Substitutions in a minibinder against a PAS fold-4 domain-containing protein

The surface covered by the binder was a largely hydrophobic stretch of short helices, loops and strands, with charged and polar side chains along one edge. It belonged to a PAS fold-4 domain-containing protein from Rhodospirillales. All structures and changes in binding reported here were predicted by computation, not measured.

Target sequence: MRNPTPTYKLVHHQLAASDLGGPLFQPVLQVWNELKKDAFAPSWAVADILKYPAAAVPYFTVVEVIENPQKFKYRFWGTGLADVKGFDYTGRSPLDHLPEEHGRAIDREYRMVVAERRAIAFVHDLRPRTDQPSRFQECLRLPMSNDGETVTHVISYSDWQTENEKWKRFFETQ

Starting binder, 63 residues: MDDDDENELFKFISEFLEAYLRGMSPEEAKEYLSLLEIWSRKFPEYADTLEKLRRLIEELLRR

Predicted complex (target, then binder):
Amino acid sequence: MRNPTPTYKLVHHQLAASDLGGPLFQPVLQVWNELKKDAFAPSWAVADILKYPAAAVPYFTVVEVIENPQKFKYRFWGTGLADVKGFDYTGRSPLDHLPEEHGRAIDREYRMVVAERRAIAFVHDLRPRTDQPSRFQECLRLPMSNDGETVTHVISYSDWQTENEKWKRFFETQ
Amino acid sequence: MDDDDENELFKFISEFLEAYLRGMSPEEAKEYLSLLEIWSRKFPEYADTLEKLRRLIEELLRR
Repeated sequence: MRNPTPTYKLVHHQLAASDLGGPLFQPVLQVWNELKKDAFAPSWAVADILKYPAAAVPYFTVVEVIENPQKFKYRFWGTGLADVKGFDYTGRSPLDHLPEEHGRAIDREYRMVVAERRAIAFVHDLRPRTDQPSRFQECLRLPMSNDGETVTHVISYSDWQTENEKWKRFFETQ
Repeated sequence: MDDDDENELFKFISEFLEAYLRGMSPEEAKEYLSLLEIWSRKFPEYADTLEKLRRLIEELLRR
């Protein structure tokens, strides 16, 4: 029996250390908060990437927000993420994820970050096959603004390094 | 800097960080020092950022 779509659970949290379990989420969020100060979001610049924890950066993605109509383009797909997943979506859209329902769910998450203008955490329930357990993955999405008015970029981070070999095997069997 | 150059710099930084955290050989570290010099000349606006990576390599080579 084919299970064509991983189950998604969209969890909308105020971010606190107790809400995300991976060891680098709080350090990443702390840097983001320090950079934004009183603004709703920090400026996006390549030069600031090393202010984030070194172990997290290879697992970042960055999307550019394109308006009229609103859509998203991956400007950065971390090399650690590419190694775990076996693909690199630099230059592509979140809508290009498969299955198509997954792509639409990711697109909705980005639209939510843009609309709400705040850091949002998500929990994804991934189920590869009916005879295997669900795997849960936390995702932190951080708005960035180069004009101080709109979300122009979004950094995303998930903990693929904890249990890295299990995650690699998971994606290899898809 | 255009989008393609920015993306290349991101990939370089990301690969560097993975290699650094994995533990570079002395030969690999010297190759990265050469690349950092090239990148620093090409993109002087990132010289401070790239200097941070250089310091990481220099500490590793002293061990």

The binder's first helix ran along the site, from Asp3 beside target Arg75 to Leu21 against target Ala55. Binder Tyr46, in a loop, and Thr49 and Leu53, in the third helix, flanked target Val46, Ala47 and Leu50. Each variant was made from the current lead, initially the starting design, and compared with it.

Under S14F, the interface was predicted to become much weaker. Binder Ser14, in the first helix, had rested against target Phe76 and hydrogen-bonded to target Thr79, including its backbone. The phenyl ring reached target Val57, Trp77 and Gly78 but could not make those bonds, and binder Lys11 lost its polar links to target Trp77, Asp88 and Thr90. The position appeared to suit a small hydroxyl better than a bulky ring.

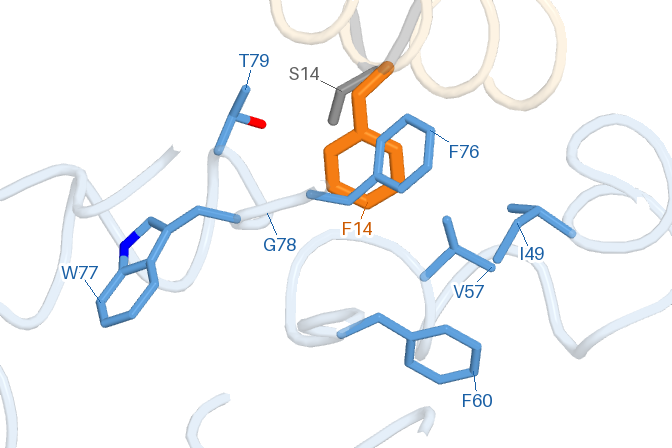
S14F near target Phe76, Trp77 and Thr79, with the old binder laid onto the new pose (old side chain gray, new side chain orange, target residues blue). These views use one predicted model apiece and draw its polar contacts as dashes; some don't hold up in repeat predictions, and the text doesn't count them.

With L53W, predicted binding deteriorated sharply versus the current lead. Tryptophan lay against target Leu50, as leucine had, and found no new partner, while binder Thr49 lost its hydrogen bond to the backbone of target Ala47. The larger ring may have fitted poorly, although these contacts hardly accounted for so large a drop.

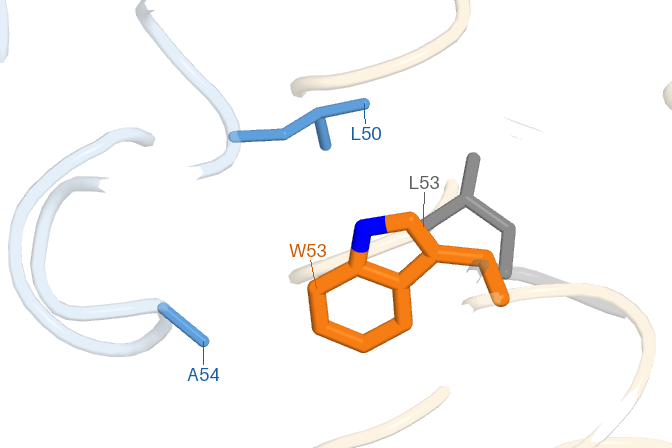
L53W beside target Leu50 and Ala54.

It seemed from the prediction that the F10L/S14D variant bound much less strongly than the current lead. Binder Leu10 kept the phenylalanine's contacts with target Trp44, Val46, Ile49 and Phe76, and Asp14 still hydrogen-bonded to target Thr79. However, binder Asp3 lost its salt bridge to target Arg75, and binder Lys11 its bond to the Trp77 backbone. Burying a carboxylate is generally costly, but this variant alone could not separate the substitutions.

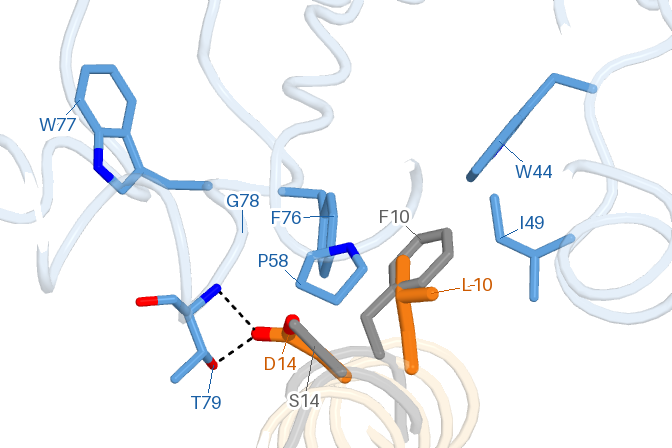
F10L and S14D with target Trp44, Ile49, Phe76 and Thr79.

For the L21M variant, the interface was computed to bind worse. Methionine touched target Ala55 just as leucine had, while binder Leu9 and Thr49 lost their contacts with target Val46 and Ala47, respectively. A flexible, unbranched chain may have covered this small hydrophobic spot less well than leucine.

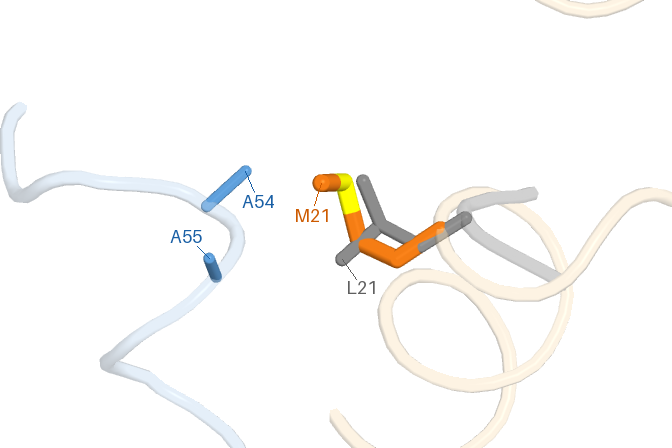
L21M next to target Ala54 and Ala55.

Under F10Y, the modelled interface became neither stronger nor weaker. Tyrosine retained the phenylalanine's partners, extended to target Val62 and Arg75, and hydrogen-bonded to target Trp44. Binder Tyr46 meanwhile left target Val46, and binder Thr49 lost its backbone bond to target Ala47. The pocket evidently tolerated a hydroxyl without a net gain, and the substitution was not kept.

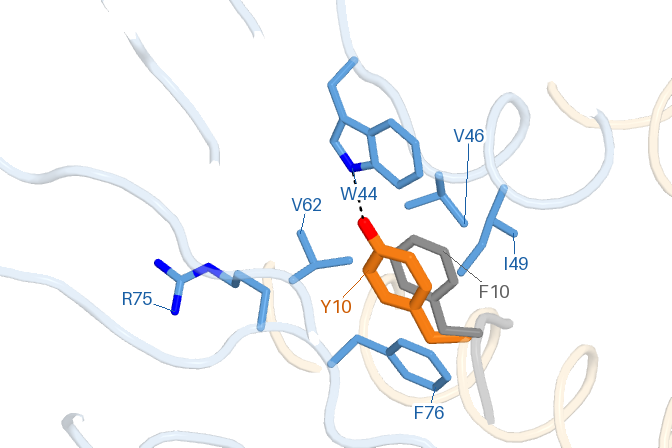
F10Y among target Trp44, Val46, Ile49, Val62, Arg75 and Phe76.

With E15R and E18D together, predicted binding fell far below that of the current lead. Both first-helix glutamates had contacted target Thr79, and Glu18 had also lain against target Pro58 and hydrogen-bonded to Thr79 and the Gly80 backbone. Arg15 and the shorter Asp18 only grazed the target, and binder Lys11 lost its links to target Trp77 and Asp88. Looser coverage around Thr79 was a plausible cause, though neither substitution could be singled out.

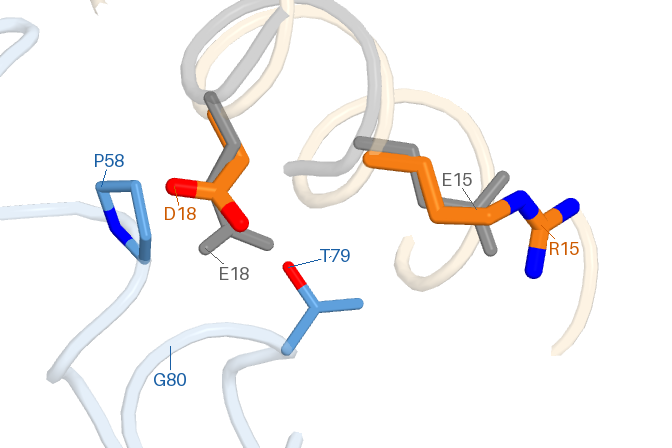
E15R and E18D near target Pro58, Thr79 and Gly80.

The D3Q/I13W variant appeared, in the model, to bind far less strongly than the current lead. Binder Gln3 replaced the salt bridge to target Arg75 with hydrogen bonding. Trp13 spread from the isoleucine's partner, target Ile49, onto Val46, Ala47 and Leu50, while binder Glu6 and Leu9 both came away from target Val46. The indole may have displaced its neighbors, but the lost charge could also have contributed.

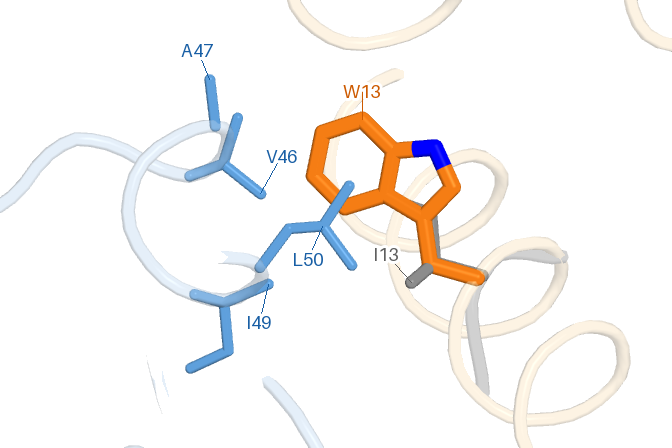
I13W against target Val46, Ala47, Ile49 and Leu50.

For the K52M variant, the predicted interface bound worse. Binder Lys52, in the third helix, had made no consistent contact, whereas methionine reached target Ala45 and Ala47 and the binder adopted a different pose. The new hydrophobic contact thus came with a placement that was apparently less favorable overall.

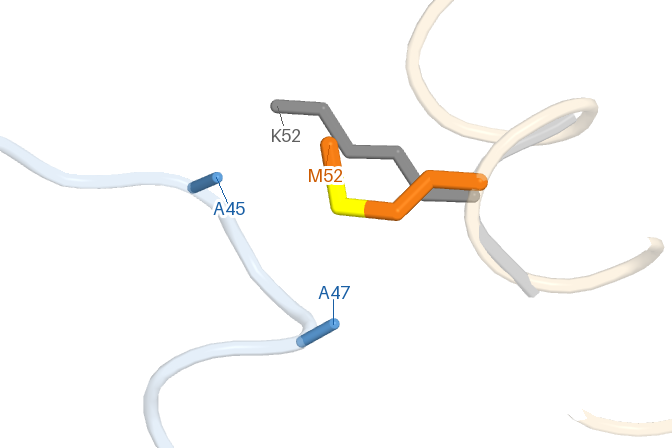
K52M near target Ala45 and Ala47, with the old binder laid onto the new pose.

Under L17R, the interface was expected to become much weaker, and the binder could no longer be placed reliably. Binder Leu17 had sat among target Leu50, Ala54, Val57 and Pro58. That nonpolar hollow offered little to compensate a long, charged side chain, which probably explained the loss.

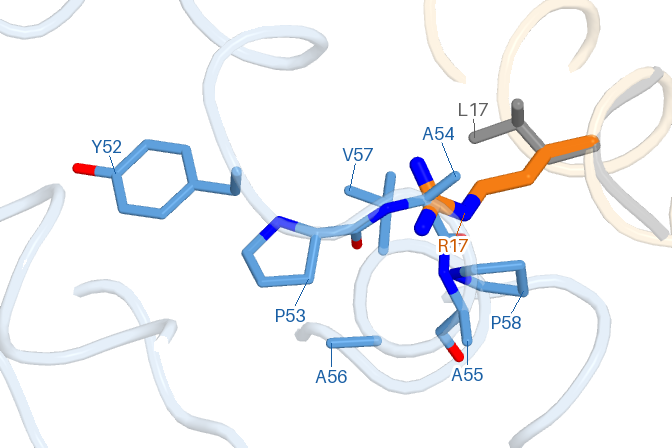
L17R near target Ala54, Val57 and Pro58, with the variant laid onto the earlier design's pose.

With F10D and L60A, computed binding deteriorated greatly, leaving no trustworthy model of the complex. Binder Leu60, in the third helix, had no regular target contact, whereas Phe10 had filled the pocket lined by target Trp44, Val46, Ile49 and Phe76. A carboxylate in that pocket was the likelier cause, although an effect of Ala60 on the binder's fold could not be excluded.

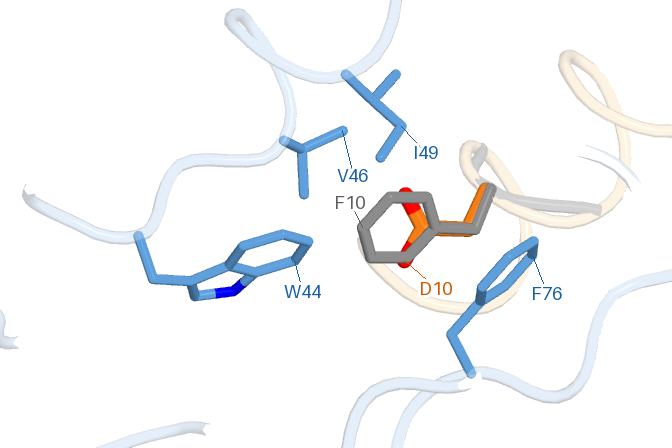
F10D near target Trp44, Val46, Ile49 and Phe76, with the variant laid onto the earlier design's pose.

It seemed that the Y46H/L53E variant bound much less strongly than the current lead in the prediction. Binder His46 kept the tyrosine's contact with target Ala47 but not with Val46, and binder Thr49 again lost its hydrogen bond. Glu53 still touched target Leu50, now placing a charge beside a nonpolar side chain. Both substitutions made this flank more polar, and either could have been responsible.

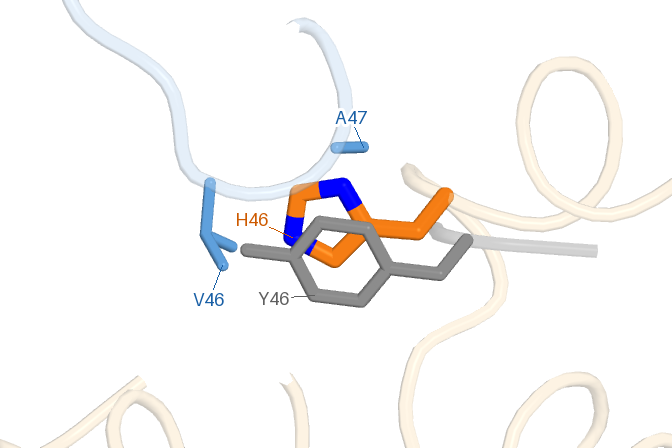
Y46H beside target Val46 and Ala47.

For the N7F/F10D variant, the interface was predicted to bind far worse, and the pose was uncertain. Binder Asn7 had only brushed target Arg75 and Thr90. Asp10 was shared with an earlier variant that also lacked a reliable pose, which again implicated charge in the hydrophobic pocket and left the effect of Phe7 unresolved.

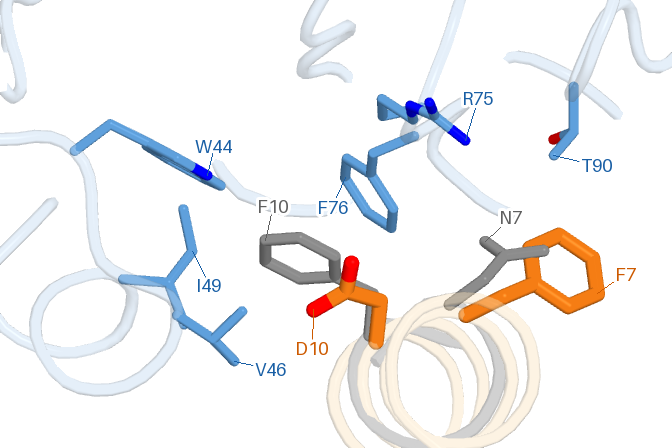
N7F and F10D near target Trp44, Val46, Arg75 and Phe76, with the variant laid onto the earlier design's pose.

Under L17R and T49P, the modelled interface became much weaker, with no dependable placement of the binder. Binder Thr49 had touched target Leu50 and bonded to the Ala47 backbone, and proline would remove its hydroxyl and might distort the third helix. Since L17R alone had produced the same result, no separate cost could be assigned to T49P.

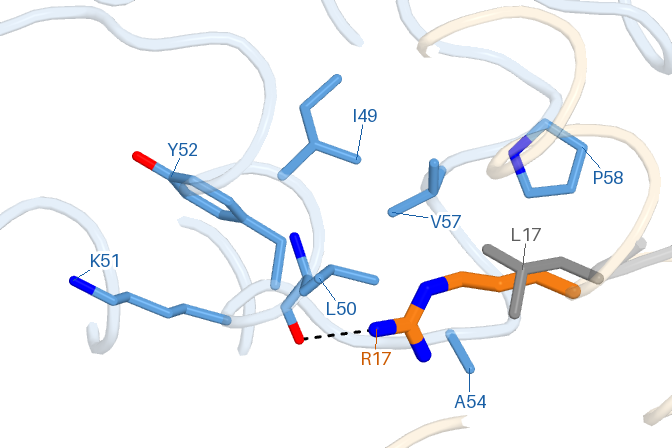
L17R with target Leu50, Ala54, Val57 and Pro58.

With F10L alone, predicted binding improved, and this variant became the current lead. Leucine contacted the same target residues as phenylalanine: Trp44, Val46, Ile49 and Phe76. Binder Leu21 gained contact with target Ala54, so the smaller hydrophobic side chain may have let the helix settle slightly better. Binder Thr49 lost its bond to target Ala47, indicating that this bond was dispensable. The result also pointed to S14D as the damaging part of the earlier F10L/S14D pair.

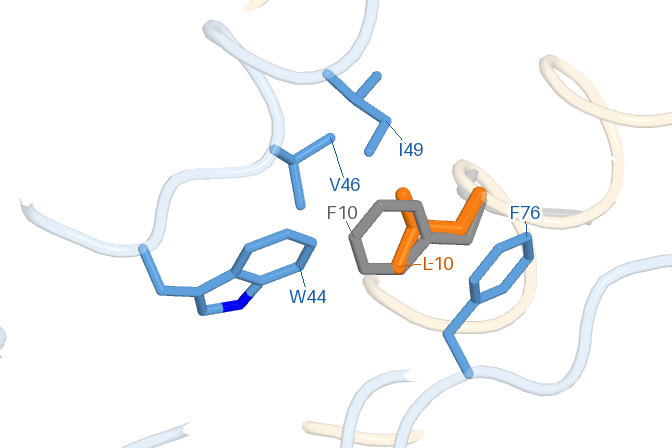
F10L among target Trp44, Val46, Ile49 and Phe76.

The N7F/L9V variant was modelled as binding more strongly than the current lead and replaced it, carrying F10L forward. Where binder Asn7 had scarcely reached the surface, Phe7 lay against target Trp44, Val62, Arg75 and Phe76. Val9 gave up the leucine's contact with target Val46. Binder Asp4 gained a salt bridge to target Arg75, and binder Glu6 gained contact with target Trp44 and a hydrogen bond to the Val46 backbone. Extended hydrophobic coverage by the ring was an attractive explanation, but neither substitution was tested alone.

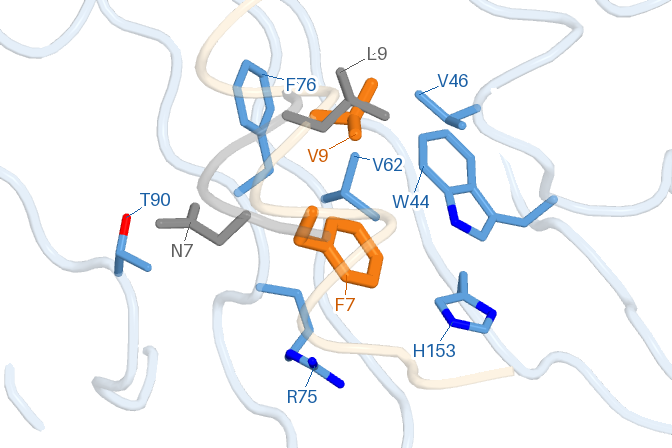
N7F and L9V with target Trp44, Val46, Val62, Arg75 and Phe76.

For the S14R/T49D variant, the computed interface bound far worse, and no convincing pose emerged. Binder Thr49 had only marginal contacts in the current lead, whereas Ser14 remained closely bonded to target Thr79. The earlier phenylalanine and aspartate results suggested that arginine was a poor fit at position 14, although Asp49 may have added to the loss.

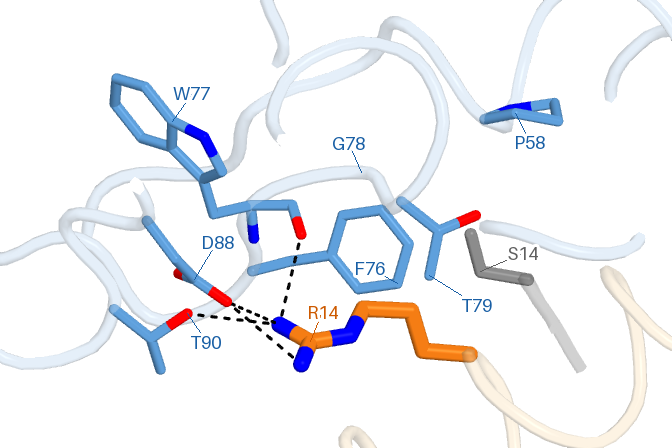
S14R near target Phe76, Trp77, Gly78 and Thr79.

Under L21Q, the interface was predicted to become weaker. Binder Leu21 had covered target Ala54 and Ala55, and glutamine retained only Ala55. Together with the methionine result, this suggested that the alanine pair favored a branched, nonpolar partner.

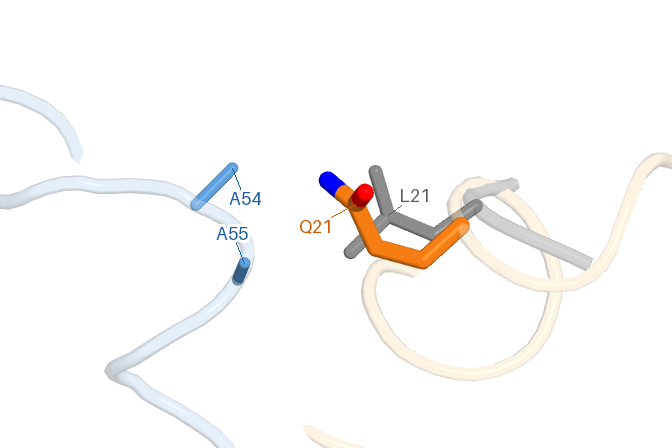
L21Q next to target Ala54 and Ala55.

With E18H and L50F, predicted binding held steady, and the current lead was retained. Binder His18 lost the glutamate's hydrogen bonds but lay against target Pro58, Thr79 and Gly80, and the backbone of binder Glu15 gained a bond to target Thr79. Binder Glu6 lost its hold on target Trp44. Neither leucine nor phenylalanine at binder position 50 made lasting target contact. Covering the surface from position 18 may therefore have mattered more than the particular bonds.

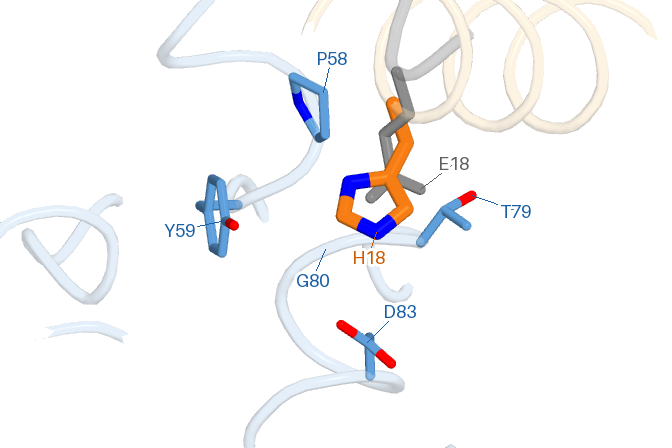
E18H near target Pro58, Thr79 and Gly80.

It seemed from the model that the K11R variant bound about as strongly as the current lead, and it was not adopted. Arginine kept the salt bridge to target Asp88 but lost the lysine's hydrogen bonds to target Trp77 and Thr90 and its contact with Thr79. The charge pairing was probably the more important feature of this position.

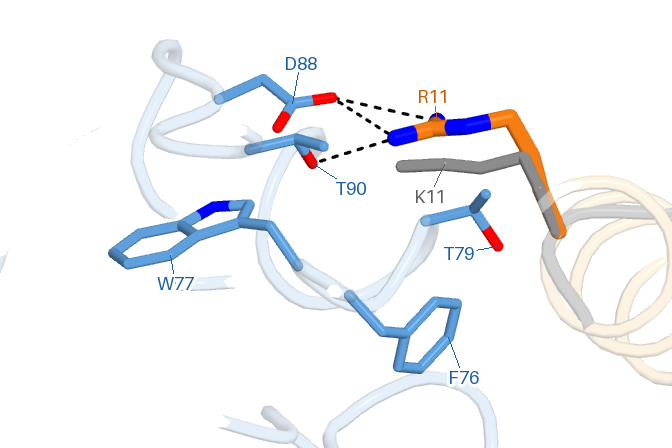
K11R with target Trp77, Thr79, Asp88 and Thr90.

The best design overall carried N7F, L9V and F10L. It was predicted to bind far better than the starting design, with a confidently modelled interface.

Final binder: MDDDDEFEVLKFISEFLEAYLRGMSPEEAKEYLSLLEIWSRKFPEYADTLEKLRRLIEELLRR

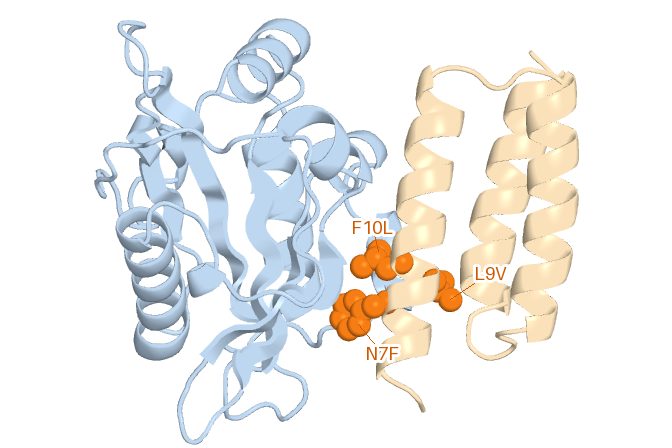
The final complex, with the target in pale blue, the binder in pale orange and side chains that differ from the start as orange spheres.

Taken together, the predictions favored a binder whose first helix carried the interface with well-fitted hydrophobic side chains. These were leucine at position 10 in the target's Trp44, Val46, Ile49 and Phe76 pocket, Leu17 against target Leu50, Ala54 and Val57, and Leu21 over target Ala54 and Ala55. Phe7 beside target Trp44 and Val62 was favored in combination with Val9. On the polar side, they favored a small, neutral serine at binder position 14 bonded to target Thr79, a positive charge at 11 facing target Asp88, and a residue at 18 large enough to cover target Pro58 and Thr79. Binder Leu53 was best left against target Leu50. The predictions disfavored charge at binder positions 10 and 17, bulk or charge at 14, unbranched replacements at 21, methionine at 52, and tryptophan at 53 or, with less certainty, at 13.